# Editing a nanobody against a DUF1311 protein

The surface that this nanobody covered was mostly helical, with a stretch of loop along one edge, and it mixed hydrophobic side chains with polar and charged ones. It belonged to our target, a DUF1311 domain-containing protein from Rhizobiaceae, or possibly one domain of it.

Here is the target: MSESTAATRALIFALLAAPLLAGAQTAHAASFDCNKPDLAADEQAICQTPALNDMDVKMVTTFDLLSGLLAMGARGSLQDQQIAWLTKRGECGADLDCLTTAYVARMADLAKVYDGLQRPQ

And here is the starting nanobody: EVQLVESGGGLVQAGGSLRLSCAASGSISDRLLMRWYRQAPGKQRELVASIINTGDTKYVDSVKGRFTISRDNAENTLYLQMNSLKPEDTAVYYCWDNLSYTGRDTYWGQGTQVTVSS

Backbone model:
Amino acid sequence: MSESTAATRALIFALLAAPLLAGAQTAHAASFDCNKPDLAADEQAICQTPALNDMDVKMVTTFDLLSGLLAMGARGSLQDQQIAWLTKRGECGADLDCLTTAYVARMADLAKVYDGLQRPQ
Amino acid sequence: EVQLVESGGGLVQAGGSLRLSCAASGSISDRLLMRWYRQAPGKQRELVASIINTGDTKYVDSVKGRFTISRDNAENTLYLQMNSLKPEDTAVYYCWDNLSYTGRDTYWGQGTQVTVSS
Repeated sequence: MSESTAATRALIFALLAAPLLAGAQTAHAASFDCNKPDLAADEQAICQTPALNDMDVKMVTTFDLLSGLLAMGARGSLQDQQIAWLTKRGECGADLDCLTTAYVARMADLAKVYDGLQRPQ
Repeated sequence: EVQLVESGGGLVQAGGSLRLSCAASGSISDRLLMRWYRQAPGKQRELVASIINTGDTKYVDSVKGRFTISRDNAENTLYLQMNSLKPEDTAVYYCWDNLSYTGRDTYWGQGTQVTVSS
């Protein structure tokens, strides 16, 4: 009976539709996964705002590099400050001015830590 | 795989109390930051309280003095003690955790309903 014709058409449509859905393989614009369902309000705002995306990637990159360069005690302080900062970012929710201020302030603090490393002994 | 399971929600009269629990798979001591969020119908999921790995806590103004977040590392459980409940506290309450310093390793629970009748 009607075997392969309907299945073939369904497979063709599925293949054509699948590339469009799979084509949503968007680059992760932030350092975290923007494709997760149920993003928190601050995360969603960061993912939807290119300037905040860029700041997040820069902040994470700077934090990771400094973590690798610091001695144990200074690294622990940097880590504690980072968790406190994430708490403040969460309090911003989707407020873009609050989020921008938080990232600018964090980058200034990280730059101060880096400046402490640049001076030769 | 990280899993978070909330419990302890229900129907309560205004002025009453509830204690929410969030059981975490694996060791809770690996969680650097944990939070309770809530979502009322038609609204965004909003922060309620946070606790960091060193024990420091933060609360939104509307719940300060009424709600207490705590964690029990031996039981791998996060708690929210809710006292003096108001109808405005009616929402689905969600547990959230973060295992990374940069916020890239985060997970949600499924939520538990809290309903406060006047």

The structures and the direction of every binding change came from computation, and no measurement confirmed them. Numbering runs sequentially along each chain, without an antibody scheme.

A script chose the edits, all in the binder. Each candidate was compared with the parent sequence, meaning the best design up to that point, and its edits were dropped unless I say they were kept.

## L32→W/R35→Y/K58→S

We began in CDR1 and CDR2. Binder L32 rested against target I83, R35 hydrogen-bonded to the backbone of target L86, and K58 lay on target T87. Predicted affinity fell sharply. No reliable binding pose emerged, so there were no new contacts to inspect. Crowding by the new rings or loss of the hydrogen bond could have been responsible.

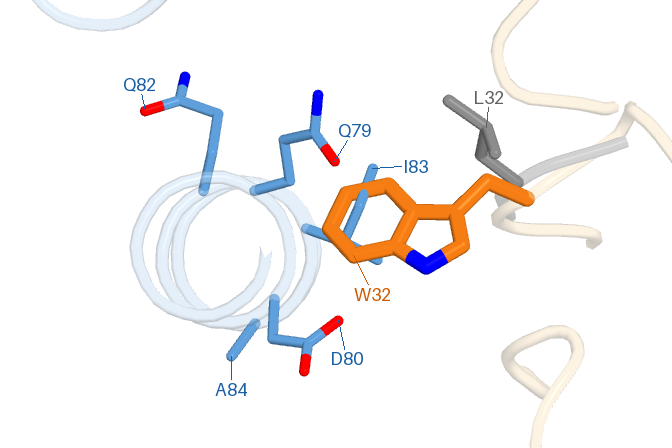
L32→W is overlaid on the parent pose near target Q79, D80 and I83, with the old side chain gray, the new one orange and target residues blue. Dashes in these pictures mark polar contacts in a single prediction; some don't hold up in repeat predictions, and the text doesn't count them.

## T106→K

In CDR3, binder T106 hydrogen-bonded to target K36, partly through its own backbone. This edit was computed to be strongly unfavorable, and the binder's placement became uncertain. Lysine probably suited the spot poorly because it removed a short hydroxyl side chain and brought positive charge toward another lysine.

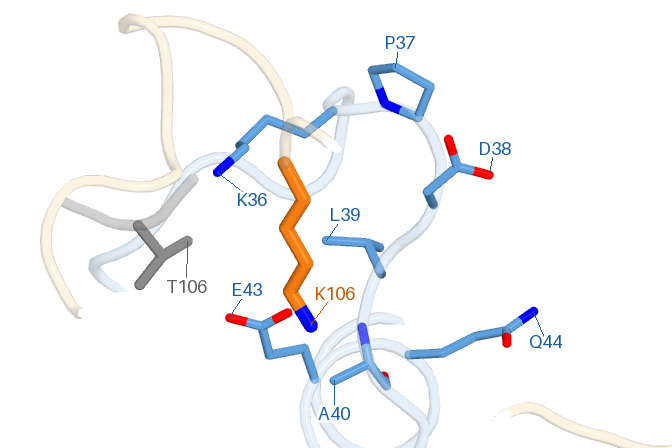
T106→K is overlaid on the parent pose near target K36, D38 and E43.

## N53→T/Y101→S/R104→W

Binder N53, in CDR2, only grazed target I83. In CDR3, Y101 lay against target F63, Q79 and I83 and hydrogen-bonded to Q79 and Q82, while R104 touched target F32 and formed a salt bridge with D64. Predicted affinity fell steeply, leaving no trustworthy pose. Losing either the tyrosine ring or the charge pair could explain that.

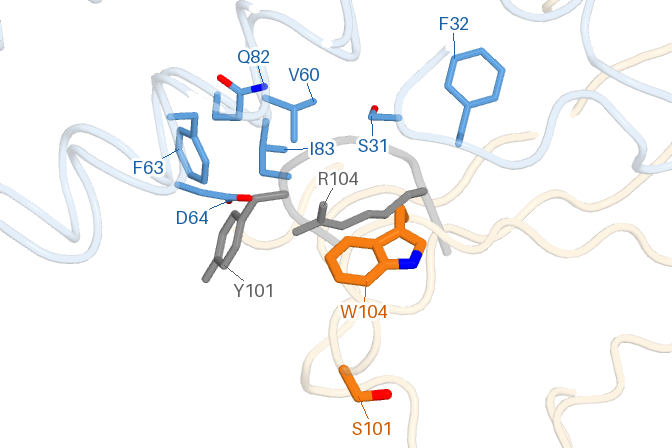
R104→W and Y101→S are overlaid on the parent pose near target F32, F63, D64 and I83.

## S100→Y

Binder S100, in CDR3, made only glancing contact with target I83 and L86. Would a ring add useful packing? It was computed to be highly unfavorable, and the complex could not be modelled with confidence. Perhaps the light contact concealed a tight space, or the loop needed serine to hold its shape.

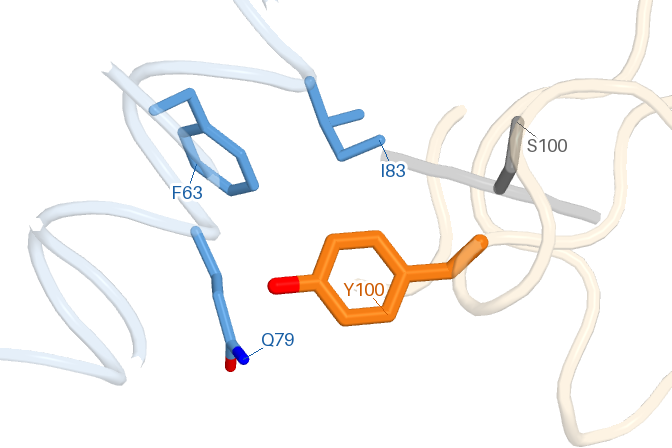
S100→Y is overlaid on the parent pose near target F63, Q79 and I83.

## N98→W/G103→I/R104→Y

These edits all lay in CDR3. Binder N98 brushed target I83 and L86, G103 brushed target F32, E43 and L86, and R104 contacted target F32 and D64. There was a large fall in predicted affinity, with no dependable pose. So much hydrophobic bulk may have distorted the loop, though no single edit could be blamed.

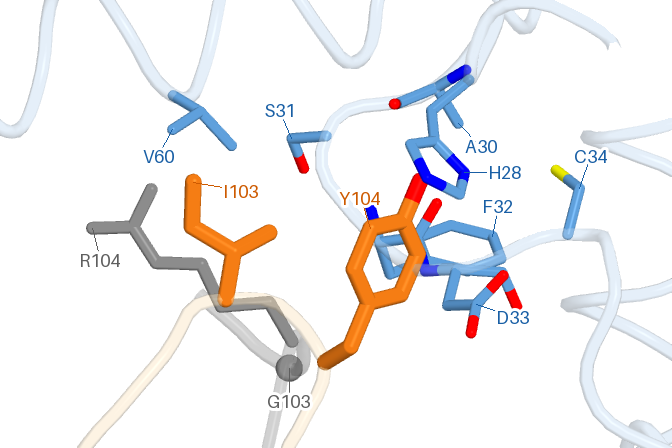
R104→Y and G103→I are overlaid on the parent pose near target S31, F32 and V60.

## T54→R/T102→D

Binder T54, in CDR2, had no lasting contact with the target, whereas T102, in CDR3, sat against target V60 and F63. The pair was computed to be very unfavorable and gave no convincing complex. I suspected the aspartate, since a charge is costly to bury against hydrophobic side chains, and target D64 was nearby.

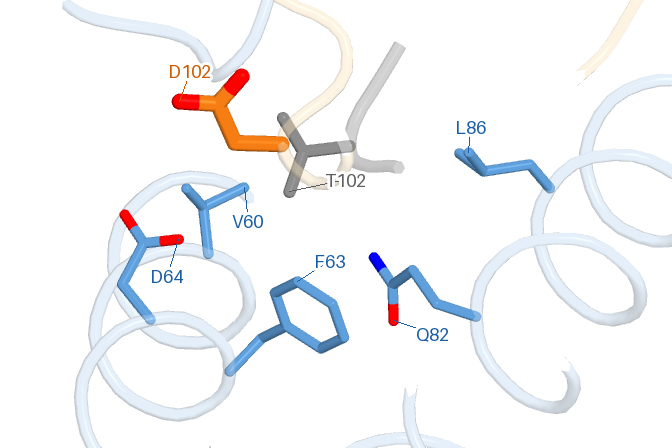
T102→D is shown with target V60, F63 and D64.

## Y101→T

This candidate changed only binder Y101, which spanned target F63, Q79 and I83 and hydrogen-bonded to Q79 and Q82. Predicted affinity fell a long way, and the pose became unreliable. Threonine retained a hydroxyl but lacked the ring's reach and flat face, which suggested that the ring was an anchor.

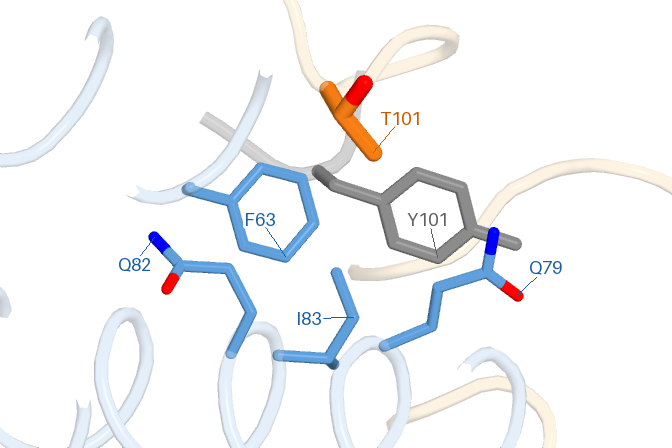
Y101→T is overlaid on the parent pose near target F63, Q79, Q82 and I83.

## T54→R/K58→R/N98→L

Binder T54 made no persistent target contact, K58 leaned on target T87, and N98 skimmed target I83 and L86. Predicted affinity rose sharply, and all three edits were kept in the new parent sequence.

Binder R54 now lay against target D80 and formed a salt bridge with it. R58 still touched target T87 and added packing and a salt bridge with E91, while L98 merely brushed target L86. Long, positive side chains reaching acidic partners offered a likely explanation, although no edit was isolated. The presence of T54→R here also strengthened my earlier suspicion of T102→D.

Elsewhere, binder L33 gained contact with target T87, and R104 hydrogen-bonded to the backbone of target S31. The binder gave up the salt bridge from R45 to target D38, the hydrogen bond from Y101 to target Q79, and the packing of T102 on target F63.

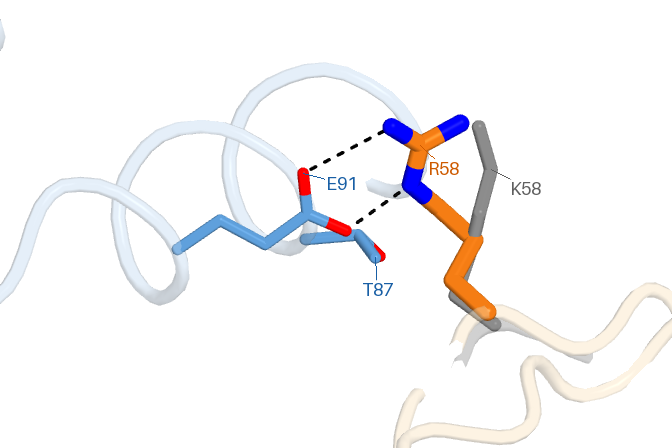
K58→R is shown with target T87 and E91.

## Y101→P/G103→L

In the new parent sequence, binder Y101 nestled against target F63, Q79, Q82 and I83, with its backbone hydrogen-bonded to Q82. G103 lightly touched target F32, E43 and L86. The edits were computed to be severely unfavorable, and no credible pose remained. Besides removing the aromatic ring, they would both have restricted the backbone of CDR3, which may have added to the cost.

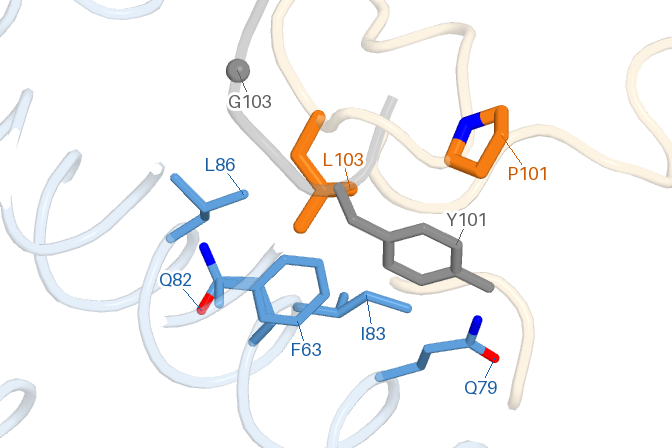
Y101→P and G103→L are overlaid on the parent pose near target F63, Q82, I83 and L86.

## R35→Q/N53→H/Y101→N

Binder R35 bonded to the backbone of target L86, N53 grazed target I83, and Y101 covered the patch around target F63 and I83. Predicted affinity fell heavily, with the binding position left in doubt. Amides can form hydrogen bonds, but these probably replaced neither arginine's reach nor tyrosine's surface.

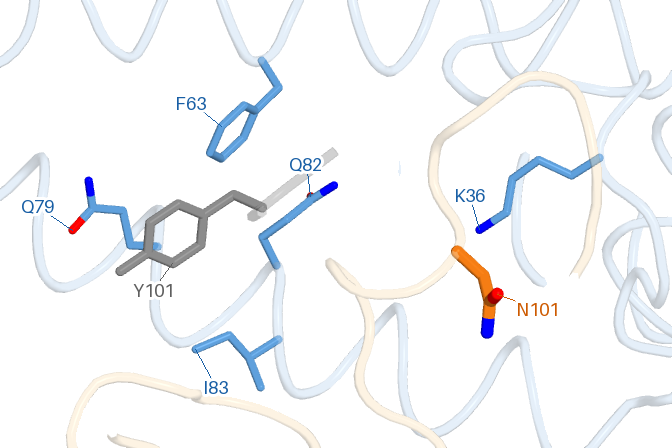
Y101→N is overlaid on the parent pose near target F63, Q79, Q82 and I83.

## R104→G

At this stage, binder R104 hydrogen-bonded to the backbone of target S31. Removing its side chain was computed to be unfavorable, by a clear but more moderate margin. Glycine only skimmed target S31 and F32. The lost hydrogen bond probably mattered, and a more flexible loop may also have contributed.

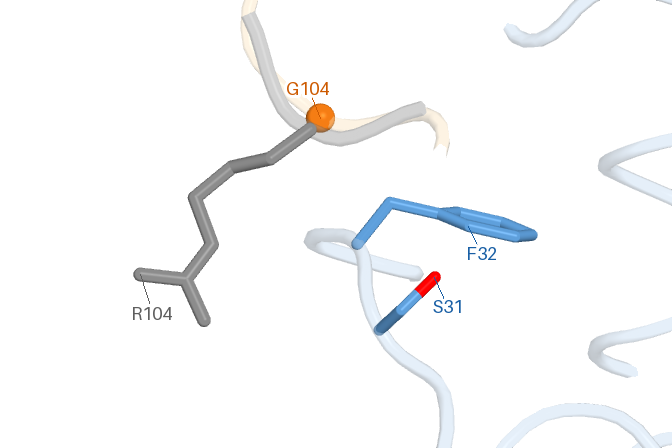
R104→G is shown with target S31 and F32.

## Y101→T/T102→Q

Binder Y101 lay across target F63, Q79, Q82 and I83, while T102 touched target V60 and made a backbone hydrogen bond to target S31. Once more, predicted affinity fell steeply and no pose could be trusted. Y101→T alone had done as much in the starting design, so we learned little about glutamine.

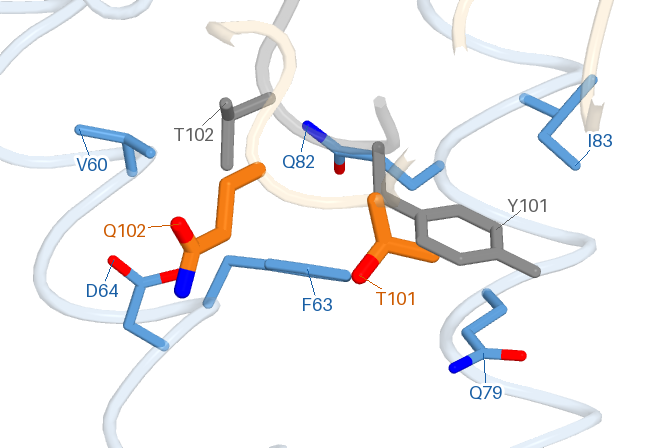
Y101→T and T102→Q are shown with target V60, F63, Q79 and I83.

## L32→W/R58→K/G103→S

Binder L32 contacted target I83, R58 lay on target T87 and paired with E91, and G103 brushed target F32, E43 and L86. This combination was computed to be strongly unfavorable, without a well-defined complex. Tryptophan may have crowded target I83, but returning to lysine and replacing glycine were also possible causes.

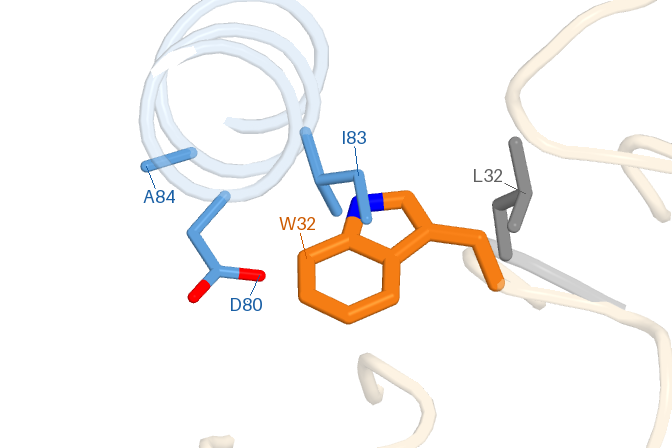
L32→W is overlaid on the parent pose near target D80, I83 and A84.

## I52→T

Binder I52, in CDR2, packed against target I83. With threonine there, predicted affinity rose clearly, and the edit was kept in the parent sequence. T52 still touched target I83, while binder R54 lost its packing against target D80. Those contacts did not explain the gain. Possibly a smaller, more polar side chain with the same branching fitted more comfortably.

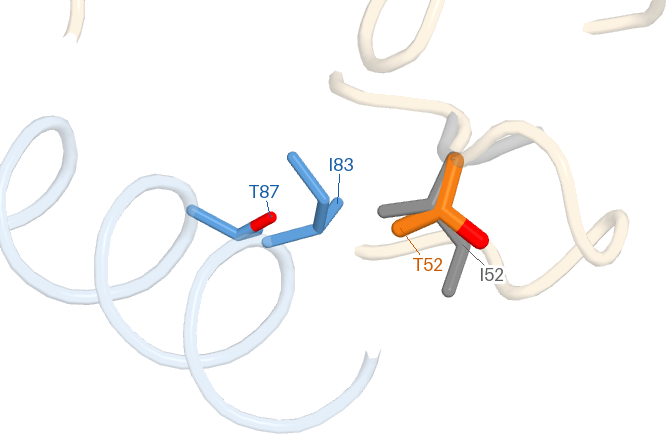
I52→T is shown with target I83 and T87.

## R35→H

Here the only edit was at binder R35, the hydrogen-bond partner of the target L86 backbone. Predicted affinity fell sharply, and the binder had no reliable placement. Histidine is shorter and usually neutral, so it probably could not reach and hold the backbone carbonyl as arginine did.

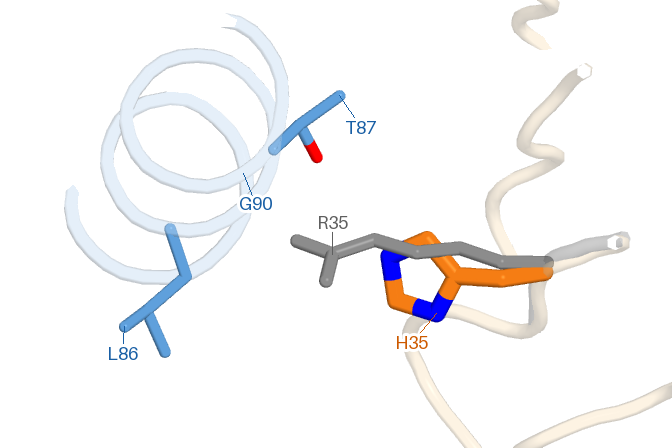
R35→H is overlaid on the parent pose near target L86, T87 and G90.

## L33→N/Y101→R

Binder L33, in CDR1, rested on target L86 and T87, and Y101 rested on target F63, Q79 and I83. The pair was computed to be highly unfavorable and yielded no convincing pose. Both edits put strongly polar groups against partly hydrophobic surfaces, and arginine's length was probably no substitute for a ring.

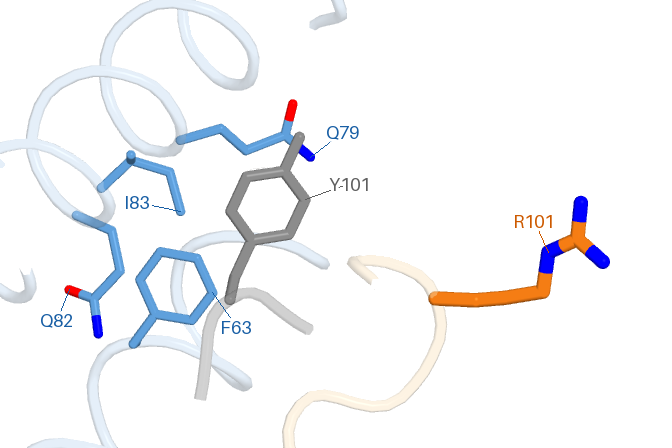
Y101→R is overlaid on the parent pose near target F63, Q79, Q82 and I83.

## M34→S/D105→E

Neither binder M34, in CDR1, nor D105, in CDR3, kept up any contact with the target. The candidate was computed to be clearly favorable, and both edits joined the parent sequence. The new residues made no steady target contact either, so the interface offered no explanation. An indirect effect on loop shape was possible, but neither edit was tried alone.

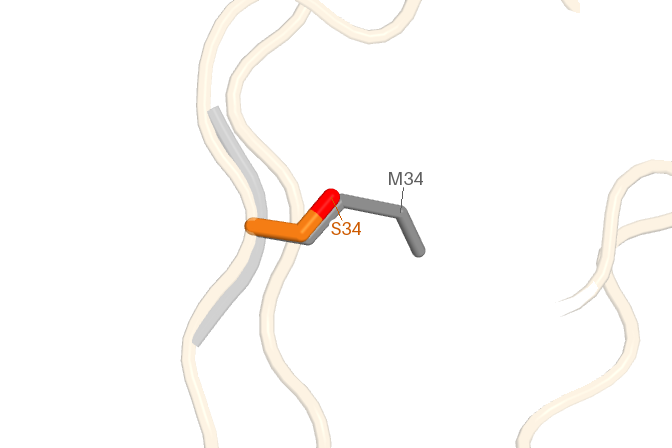
M34→S is shown with no target residue close enough to be drawn.

## T102→Y/G103→R

Binder T102 sat on target V60, and G103 grazed target F32 and E43. Predicted affinity fell by a large margin, so the parent sequence stayed.

The pose had shifted. Binder Y102 contacted target S31, V60, F63 and D64, hydrogen-bonding to D64, and Y101 gained packing on target Q82. R103 touched target F32, K36 and E43 and formed salt bridges with D38 and E43, though it approached the like charge of K36. Meanwhile, binder L33 left target L86 and T87, and R35 lost its bond to the L86 backbone. The added bulk in CDR3 seemed to have pried CDR1 away, costing more than the new contacts repaid.

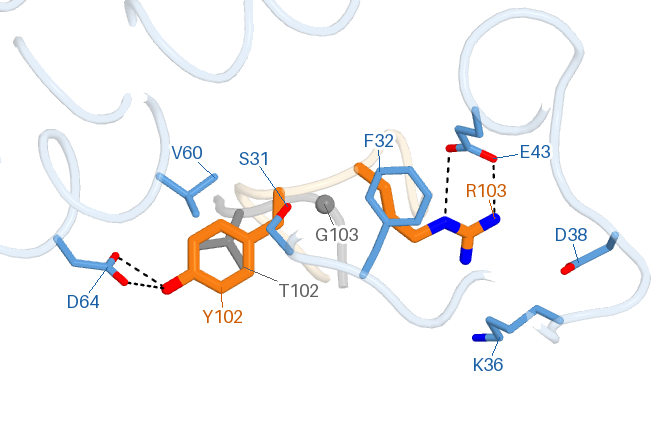
T102→Y and G103→R are shown with target F32, K36, D38, E43, V60 and D64.

## What the predictions favored

The best design carried M34→S/I52→T/T54→R/K58→R/N98→L/D105→E. Its predicted affinity was far above that of the start, and its interface was modelled with confidence.

Here is its sequence: EVQLVESGGGLVQAGGSLRLSCAASGSISDRLLSRWYRQAPGKQRELVASITNRGDTRYVDSVKGRFTISRDNAENTLYLQMNSLKPEDTAVYYCWDLLSYTGRETYWGQGTQVTVSS

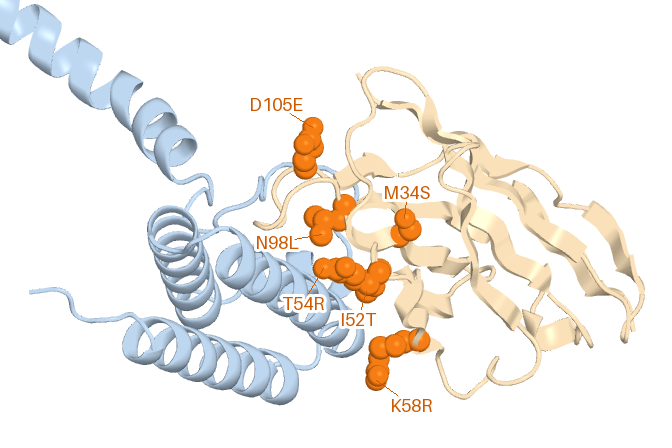
The whole final complex is shown with the target pale blue, the binder pale orange and side chains that differ from the start as orange spheres.

So what did this target want? The predictions favored an aromatic ring at binder position 101, where tyrosine covered target F63, Q79 and I83, and an arginine at 35 to reach the backbone of target L86. Single edits supported both choices. Around them, binder L32 and T52 met target I83, and L33 met target L86 and T87, although the leucines were never changed alone.

Toward the edges, the predictions favored arginines at binder positions 54 and 58, facing target D80 and E91, as part of a combined edit. Along the target's loop, they favored binder R104 for the backbone of S31 and T106 for K36. Framework residues completed the surface, with binder L47 on target E91 and W108 on target D38 and A40.

They argued against lysine at binder position 106, tyrosine at 100, and probably an acid at 102. Above all, they favored keeping the tip of CDR3 compact around its tyrosine, with threonine at 102 and glycine at 103, and avoiding bulk that gained contacts there at the expense of CDR1's hold on target L86 and T87.